Mutating a minibinder against a thioredoxin-like protein

A lone tryptophan, set in a Cys-Gly-Trp-Cys stretch, marks the binding site on this thioredoxin-like fold domain-containing protein from Hydrogenothermaceae. Elsewhere the site offers glycine-containing loops and helices bearing phenylalanines and lysines. All structures here are computed rather than measured, so every effect on binding is a prediction.

Target sequence: MFPEGADTFLKKRFNELIDPVKLILRKSGKDIDRDIEKVLESISTFSEKISIEINESLSCIDAPCISIQTTEKDFGIRFMGKPDGGEFKTFIDTIVMVSRNEYDLSERTVELIEQIDRPVEIKVFITNTCGWCPPAVLKSYSFAMVNEYITATAIDCYIFSDLAVKYNVATVPKIVINDKVEQIGLKDENQLLGSIFASIS

Starting binder: SLPPALAAAFAAALAAVHRSGNLDSLWEHFLEFVDDYEKNGDGKITADDFEELLDISQDYWMAYQEGEAEEFIEELARR

A model of the two together, with the target as the first chain:
């Protein structure tokens, strides 16, 4: 599936894994499920620390949906789509981030987010041809890693065109928090933090 | 840093995809480029090179969204 250069990259990146990672797929029942399974199976061959599970009861907004988690902990990190194209590196970076329990947030942001005691659902609408989407996704995932009340889902607008229409997605990335607060375009850590708190006030 | 010969070859590949207007095929063309470059004996693509090519692909999409794709490709080719 991958050329030799891709194999070398994946082996190098996955040498950084610490905690075992589980990729849990909730299938849609459509043909795209096979393509997704092939990508996940290919990725998993590069480390014994990566396992794949099919689980039709996985908590997701819709299917197909992938949970990227450790064997021991579900951070609420979800990817609704096929992890290729412009989202390939983001998907790999997320596996490493989850495995290492690493996130790029200031200490101030972590302290504030840890205080949240109510559900926060972050939707990040993306496409495979969106240059600004990867940093928006990774930042949202970082927030989810800090607090169990926070979930973050990257949603591919072509695969989930009905959701894109429902949320009036005209440009990507678009972030929607608790269906109440919207951000269009890439925003910095403080802006996303402010939107999270606005969503629960 | 990306070797200049690899950067120039990738710039040519990106230019072809850009002229086609079919950005949905970029991923497939990227994988084909990497495979062909190694098989043709042009050189080996290291893990760092591959990651940098992925980053360049993301930068291309950023430039495309800003209407700067042609300038981006020309700068890549001049490396």
């Amino acid at each position: 599936m991958f050329p030799e250069g891709a194999d070398t990259f994946l082996k190098k990146r996955f040498n950084e894994l610490i905690d075992p990672v589980k990729l849990i797929l909730r299938k849609s029942g459509k043909d795209i499920d096979r393509d997704i399974e092939k990508v996940l199976e290919s990725i998993s061959t590069f480390s014994e620390k990566i396992s794949i599970e099919i689980n039709e009861s996985l908590s997701c907004i819709d299917a197909p949906c992938i949970s990227i988690q450790t064997t021991e902990k579900d951070f609420g990190i979800r990817f609704m789509g096929k992890p290729d194209g412009g989202e390939f590196k983001t998907f790999i970076d997320t596996i490493v981030m989850v495995s290492r329990n690493e996130y790029d947030l200031s200490e101030r942001t972590v302290e504030l987010i840890e205080q949240i005691d109510r559900p926060v659902e972050i939707k990040v609408f993306i496409t495979n041809t969106c240059g600004w989407c990867p940093p928006a996704v990774l930042k949202s995932y970082s927030f989810a890693m800090v607090n169990e009340y926070i979930t973050a889902t990257a949603i591919d607008c072509y695969i989930f065109s009905d959701l894109a229409v429902k949320y009036n997605v005209a440009t990507v990335p678009k972030i929607v928090i608790n269906d109440k607060v919207e951000q269009i375009g890439l925003k910095d850590e403080n802006q996303l933090l402010g939107s999270i708190f606005a969503s629960i006030s | 840093s990306l070797p200049p010969a690899l950067a120039a070859a990738f710039a040519a590949a990106l230019a072809a995809v850009h002229r086609s207007g079919n950005l949905d095929s970029l991923w497939e063309h990227f994988l084909e480029f990497v495979d062909d470059y190694e098989k043709n004996g042009d050189g080996k693509i290291t893990a760092d090179d591959f990651e940098e090519l992925l980053d360049i692909s993301q930068d291309y999409w950023m430039a495309y969204q800003e209407g700067e794709a042609e300038e981006f490709i020309e700068e890549l080719a001049r490396r």

The binder faces the target with its second and third helices. Each mutant is made from the running best, initially the starting binder, and compared with it.

1. Q: What does Phe50→Ile do in the binder's third helix? A: It is predicted to be very harmful. Phe50 rests against the target's Gly5, Ala6 and Phe9, and with isoleucine the binder has no reliable placement. A smaller, branched side chain probably cannot cover the surface that the flat ring does. Phe50 stays.

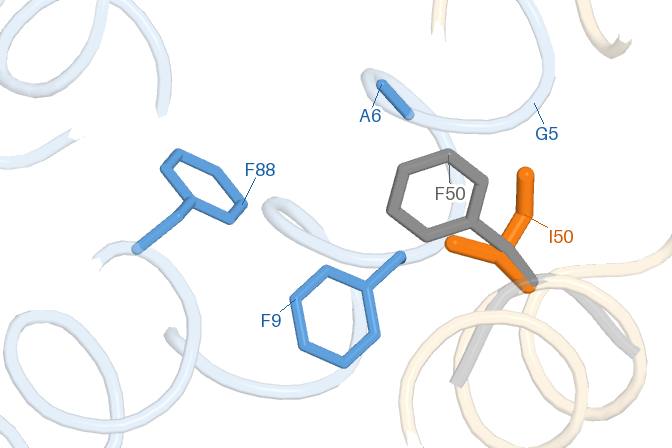
Phe50→Ile is overlaid on the earlier pose, with the old side chain gray, the new one orange and target Gly5, Ala6, Phe9 and Phe88 blue. These views use one predicted model apiece and draw its polar contacts as dashes; the description keeps to bonds found in a majority of the models.

2. Q: How does Asp35→Glu fare in the second helix? A: It is predicted to be harmless but brings no gain. Either acid only grazes the target's Pro3, so the extra methylene seems to have little to act on. The running best is unchanged.

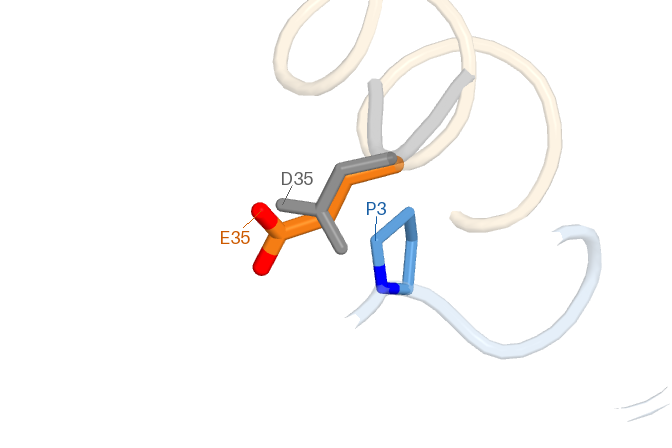
Asp35→Glu is shown beside target Pro3.

3. Q: What follows from Ala47→Leu in the third helix? A: The modelled interface deteriorates sharply. Ala47 sits against the target's Thr8 and Lys12, whereas the mutant finds no convincing pose. Where a methyl group fits between two helices, leucine may push them apart. Alanine is kept.

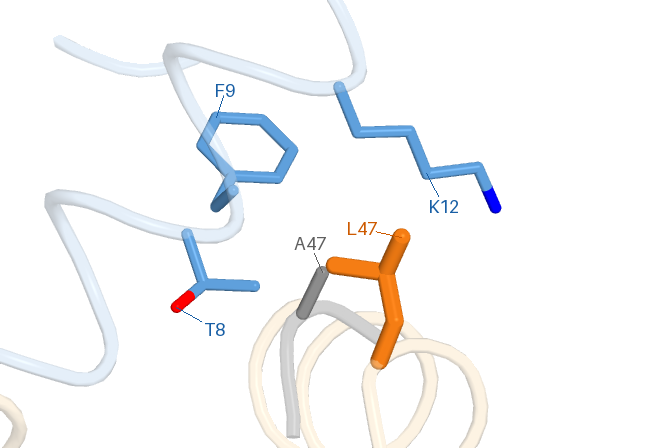
Ala47→Leu appears with target Thr8, Phe9 and Lys12.

4. Q: What is the effect of Leu54→Val, two turns further along? A: It is predicted to destabilize the complex greatly. Leu54 reaches the target's Phe9, Phe88 and Lys89, and with valine the docking becomes uncertain. In this binder, valine's shorter reach or lower helix propensity may be responsible. The mutation is dropped.

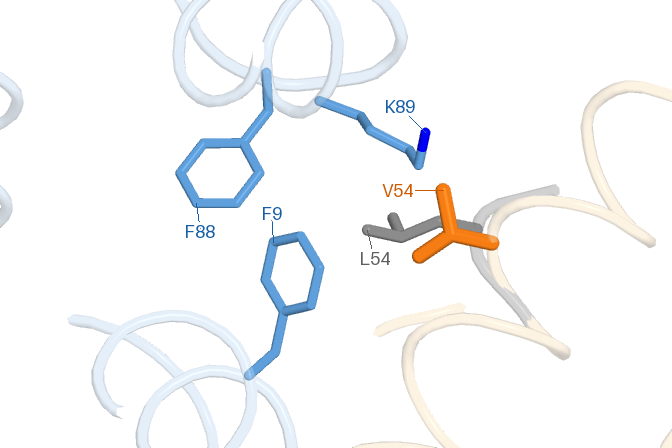
Leu54→Val is drawn with target Phe9, Phe88 and Lys89.

5. Q: What happens with Leu23→Val/Asp48→Gly, in the second and third helices respectively? A: The pair is expected to hurt badly. Leu23 only brushes the target's Thr129, while Asp48 forms a salt bridge with its Lys12; the mutant has no dependable pose. Trading that bridge for a helix-loosening glycine is the likelier cause, but neither mutation is tested alone. Both are discarded.

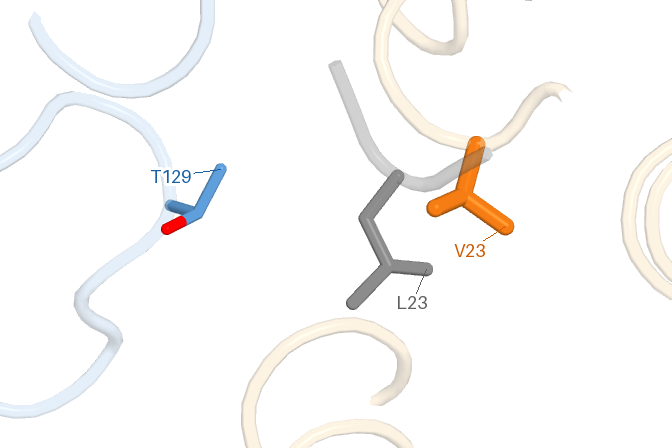
Leu23→Val is shown near target Thr129.

6. Q: How does Gln65→Leu, late in the third helix, affect binding? A: It is predicted to diminish binding. Gln65 hydrogen-bonds to the backbone of the target's Gly131, which a leucine side chain cannot do, and Leu65 makes no lasting contact. The binder's Gln58 also leaves target Pro134 and bonds to the backbone of target Gly86, while binder Asp35 settles against target Pro3. These gains apparently do not compensate, and Gln65 stays.

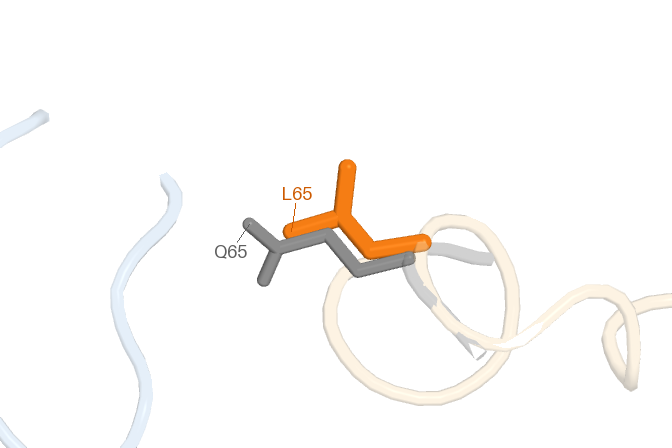
Gln65→Leu is shown with the old binder overlaid on the new pose and no target residue close enough to draw.

7. Q: What does Val34→Tyr do in the second helix? A: The modelled interface deteriorates. Both side chains touch the target's Pro3, but the binder's third helix loses contacts: Ala47 with target Lys12, Leu54 with target Phe88, and Glu51's salt bridge with target Lys89. The bulky ring may shift the whole binder. Valine remains.

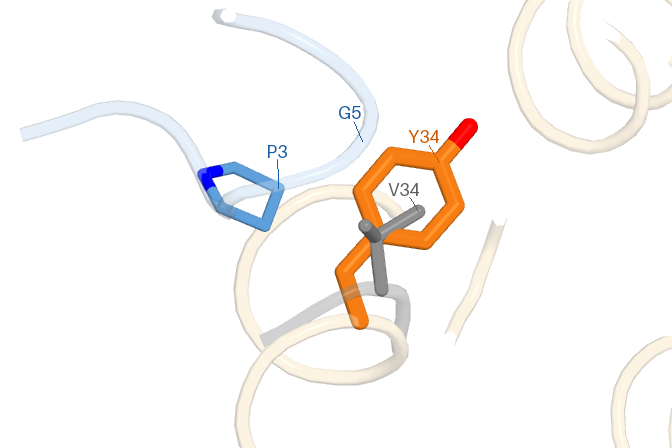
Val34→Tyr appears beside target Pro3 and Gly5.

8. Q: What comes of reversing a third-helix charge with Glu51→Lys? A: It is predicted to diminish binding severely. Glu51 lies against the target's Phe9 and Lys89 and forms a salt bridge with the latter. The mutant cannot be placed with confidence, plausibly because attraction turns into repulsion between lysines. Glu51 is retained.

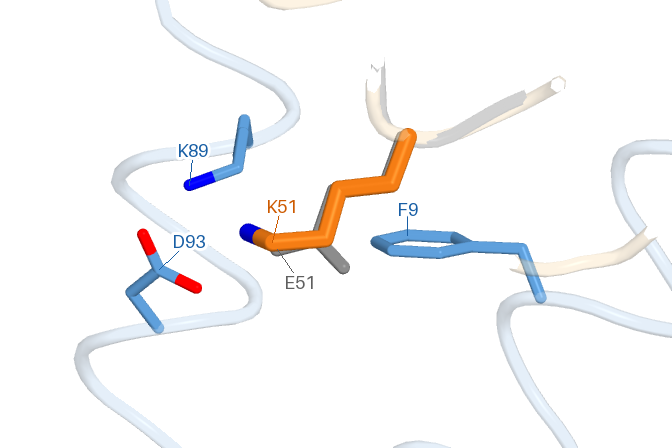
Glu51→Lys is overlaid on the earlier pose with target Phe9, Lys89 and Asp93.

9. Q: How does Met62→Lys fare in the third helix? A: It is predicted to be helpful. Like methionine, lysine lies against the target's Gly131 and Trp132; its methylenes can cover a ring while its charged tip stays hydrated. The binder's Gln58 exchanges target Pro134 for a backbone hydrogen bond to target Gly86, but that also happens in mutant 6, so the contacts do not clearly explain the gain. This mutant becomes the running best.

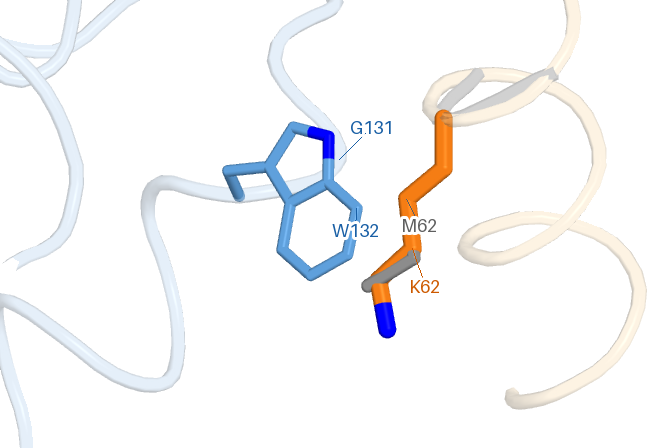
Met62→Lys is drawn with target Gly131 and Trp132.

10. Q: What is the effect of Gln58→Asn, one turn earlier? A: The modelled interface improves. Gln58 touches the target's Gly86 and hydrogen-bonds to its backbone, whereas Asn58 makes both kinds of contact with the target's Gly131. Glycine leaves its backbone accessible, and the shorter amide may reach it with less flexibility to give up. Asn58 joins Lys62 in the running best.

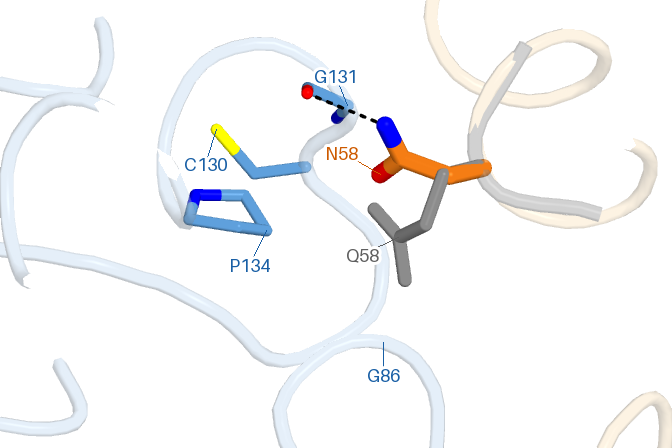
Gln58→Asn appears among target Gly86, Cys130, Gly131 and Pro134.

11. Q: What happens with Leu31→Phe/Trp61→Leu, in the second and third helices respectively? A: Together they are predicted to stabilize the complex. Binder position 31 still meets the target's Pro3, and position 61 its Thr129. The binder's Trp27 leaves target Asp84 and Phe88 for Gly86 and a backbone hydrogen bond to Asn128. Binder Leu23 closes on target Thr129, while binder Leu54 loses target Phe88. Redistributing bulk may seat the helices better, though neither mutation can be credited alone. Both are carried forward.

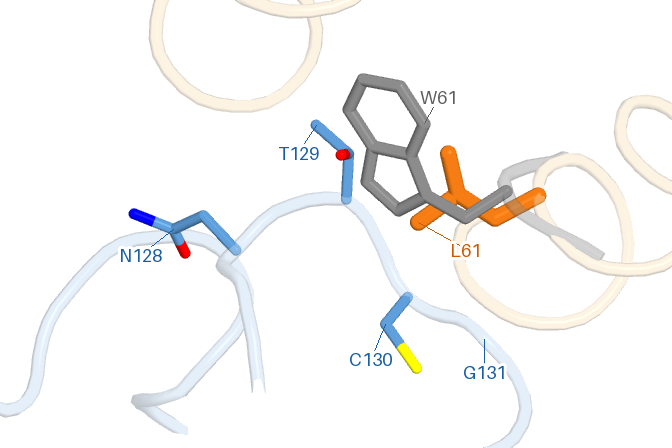
Trp61→Leu is shown with target Asn128, Thr129, Cys130 and Gly131.

12. Q: What does Ser57→Tyr do in the third helix? A: It is expected to hurt. Serine has no regular partner, while tyrosine reaches the target's Gly85, and the binder's Gln65 and Glu66 gain hydrogen bonds to target Gly131 and Trp132. However, the second helix's Trp27, Asp35 and Glu38 lose their packing against target Asn128, Pro3 and Glu4, respectively. The ring may wedge that helix away. Serine stays.

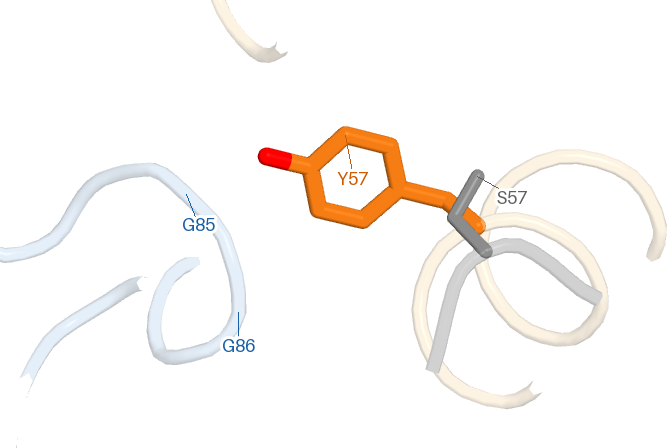
Ser57→Tyr is drawn beside target Gly85 and Gly86.

13. Q: How does Asp35→Glu fare in the present running best? A: Again it is predicted to be harmless, with no advantage. Asp35 now rests on the target's Pro3 and glutamate only skims it, which suggests that this contact matters little. Aspartate is kept.

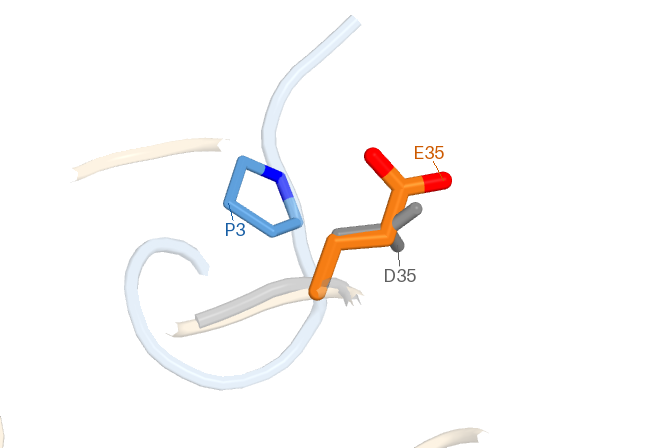
Asp35→Glu appears next to target Pro3.

14. Q: What follows from Leu53→Met in the third helix? A: Predicted binding is essentially unchanged. Neither side chain steadily touches the target. The binder's Phe31 gains contact with target Phe88, and its Gln65 and Glu66 hydrogen-bond to the target's Val172 backbone and Trp132, yet these additions bring no evident benefit. Leu53 remains.

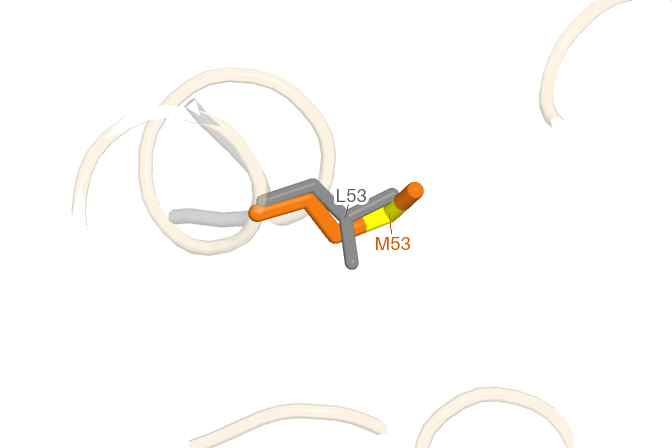
Leu53→Met is shown with no target residue near enough to draw.

15. Q: What is the effect of Leu54→Thr in the third helix? A: It is predicted to boost binding. Threonine keeps leucine's contact with the target's Lys89 but gives up its Phe9. The binder's Phe31 gains target Gly85 and Phe88, and binder Val34 moves from target Pro3 to Gly5. Binder Asp35 also leaves Pro3, and binder Glu38 is no longer near the like-charged target Glu4. Since similarly sized valine fares so poorly in mutant 4, size alone cannot be the reason. The hydroxyl may suit the nearby lysine, or Phe31, absent then, may now make up the packing. Thr54 is carried forward.

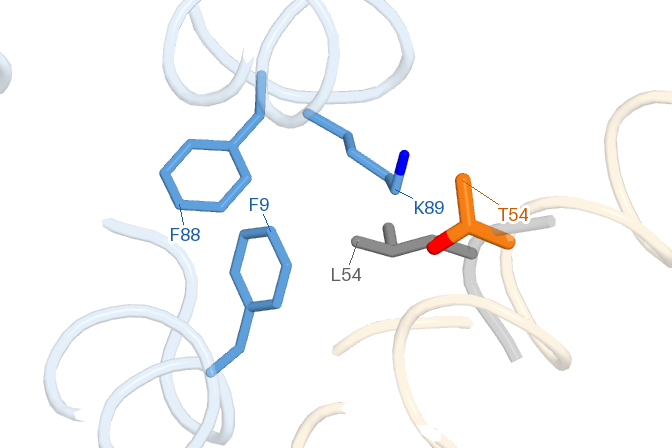
Leu54→Thr is drawn with target Phe9, Phe88 and Lys89.

16. Q: What does Glu51→Gln do in the same helix? A: It is predicted to be very harmful. Glu51 lies against the target's Phe9 and Lys89, and the mutant has no trustworthy pose. Glutamine has nearly the same shape, so the negative charge probably matters, even though the running best shows no salt bridge here. Glu51 stays.

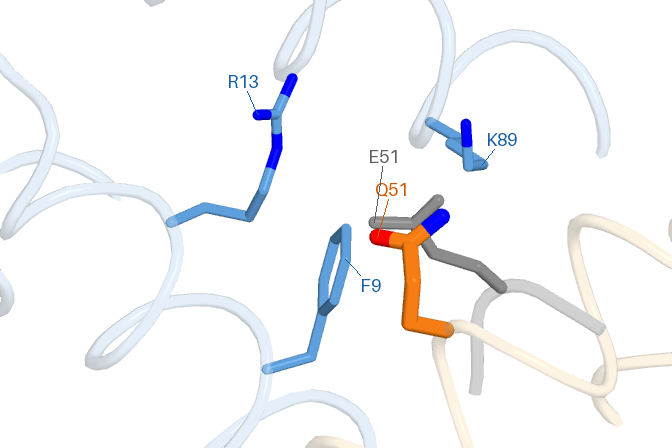
Glu51→Gln appears with target Phe9, Arg13 and Lys89.

The overall best is mutant 15, which carries Leu31→Phe/Leu54→Thr/Gln58→Asn/Trp61→Leu/Met62→Lys. Its modelled interface improves greatly on the starting one and is predicted with confidence.

Final binder: SLPPALAAAFAAALAAVHRSGNLDSLWEHFFEFVDDYEKNGDGKITADDFEELTDISNDYLKAYQEGEAEEFIEELARR

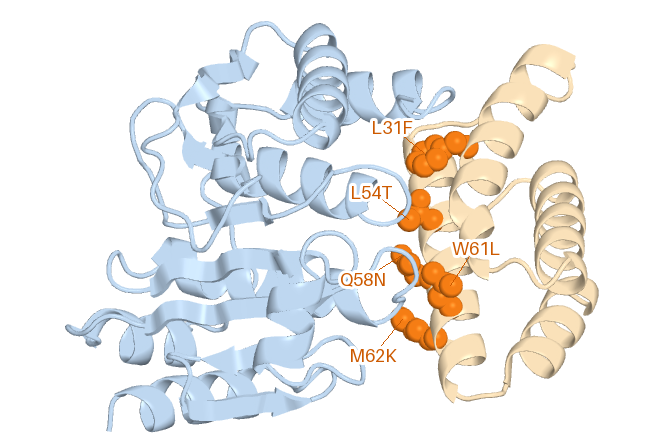
The whole final complex shows the target in pale blue and the binder in pale orange, with side chains that differ from the start as orange spheres.

Against this target's helices, the predictions favor a small Ala47 beside target Phe9 and Lys12, an aromatic Phe50 against target Ala6, Phe9 and Phe88, and an acidic Glu51 beside target Lys89. The binder's Asp48, bridged to target Lys12, probably belongs with them, though it is changed only in a pair. Threonine is favored at binder position 54, at least with the other four mutations present.

Around the target's Gly131 and Trp132, they favor polar binder residues: a short amide at 58, lysine at 62, and glutamine at 65, which ends up bonded to the backbone of target Val172. The binder's Phe31 and Leu61 are favored together, with its Trp27 lying over target Gly85 and Gly86.

The predictions argue against added bulk at binder positions 34, 47 and 57, removing the ring at 50, neutralizing or reversing the charge at 51, leucine at 65 and, at least in the starting binder, valine at 54. Conservative mutations at 35 and 53 are expected to make little difference.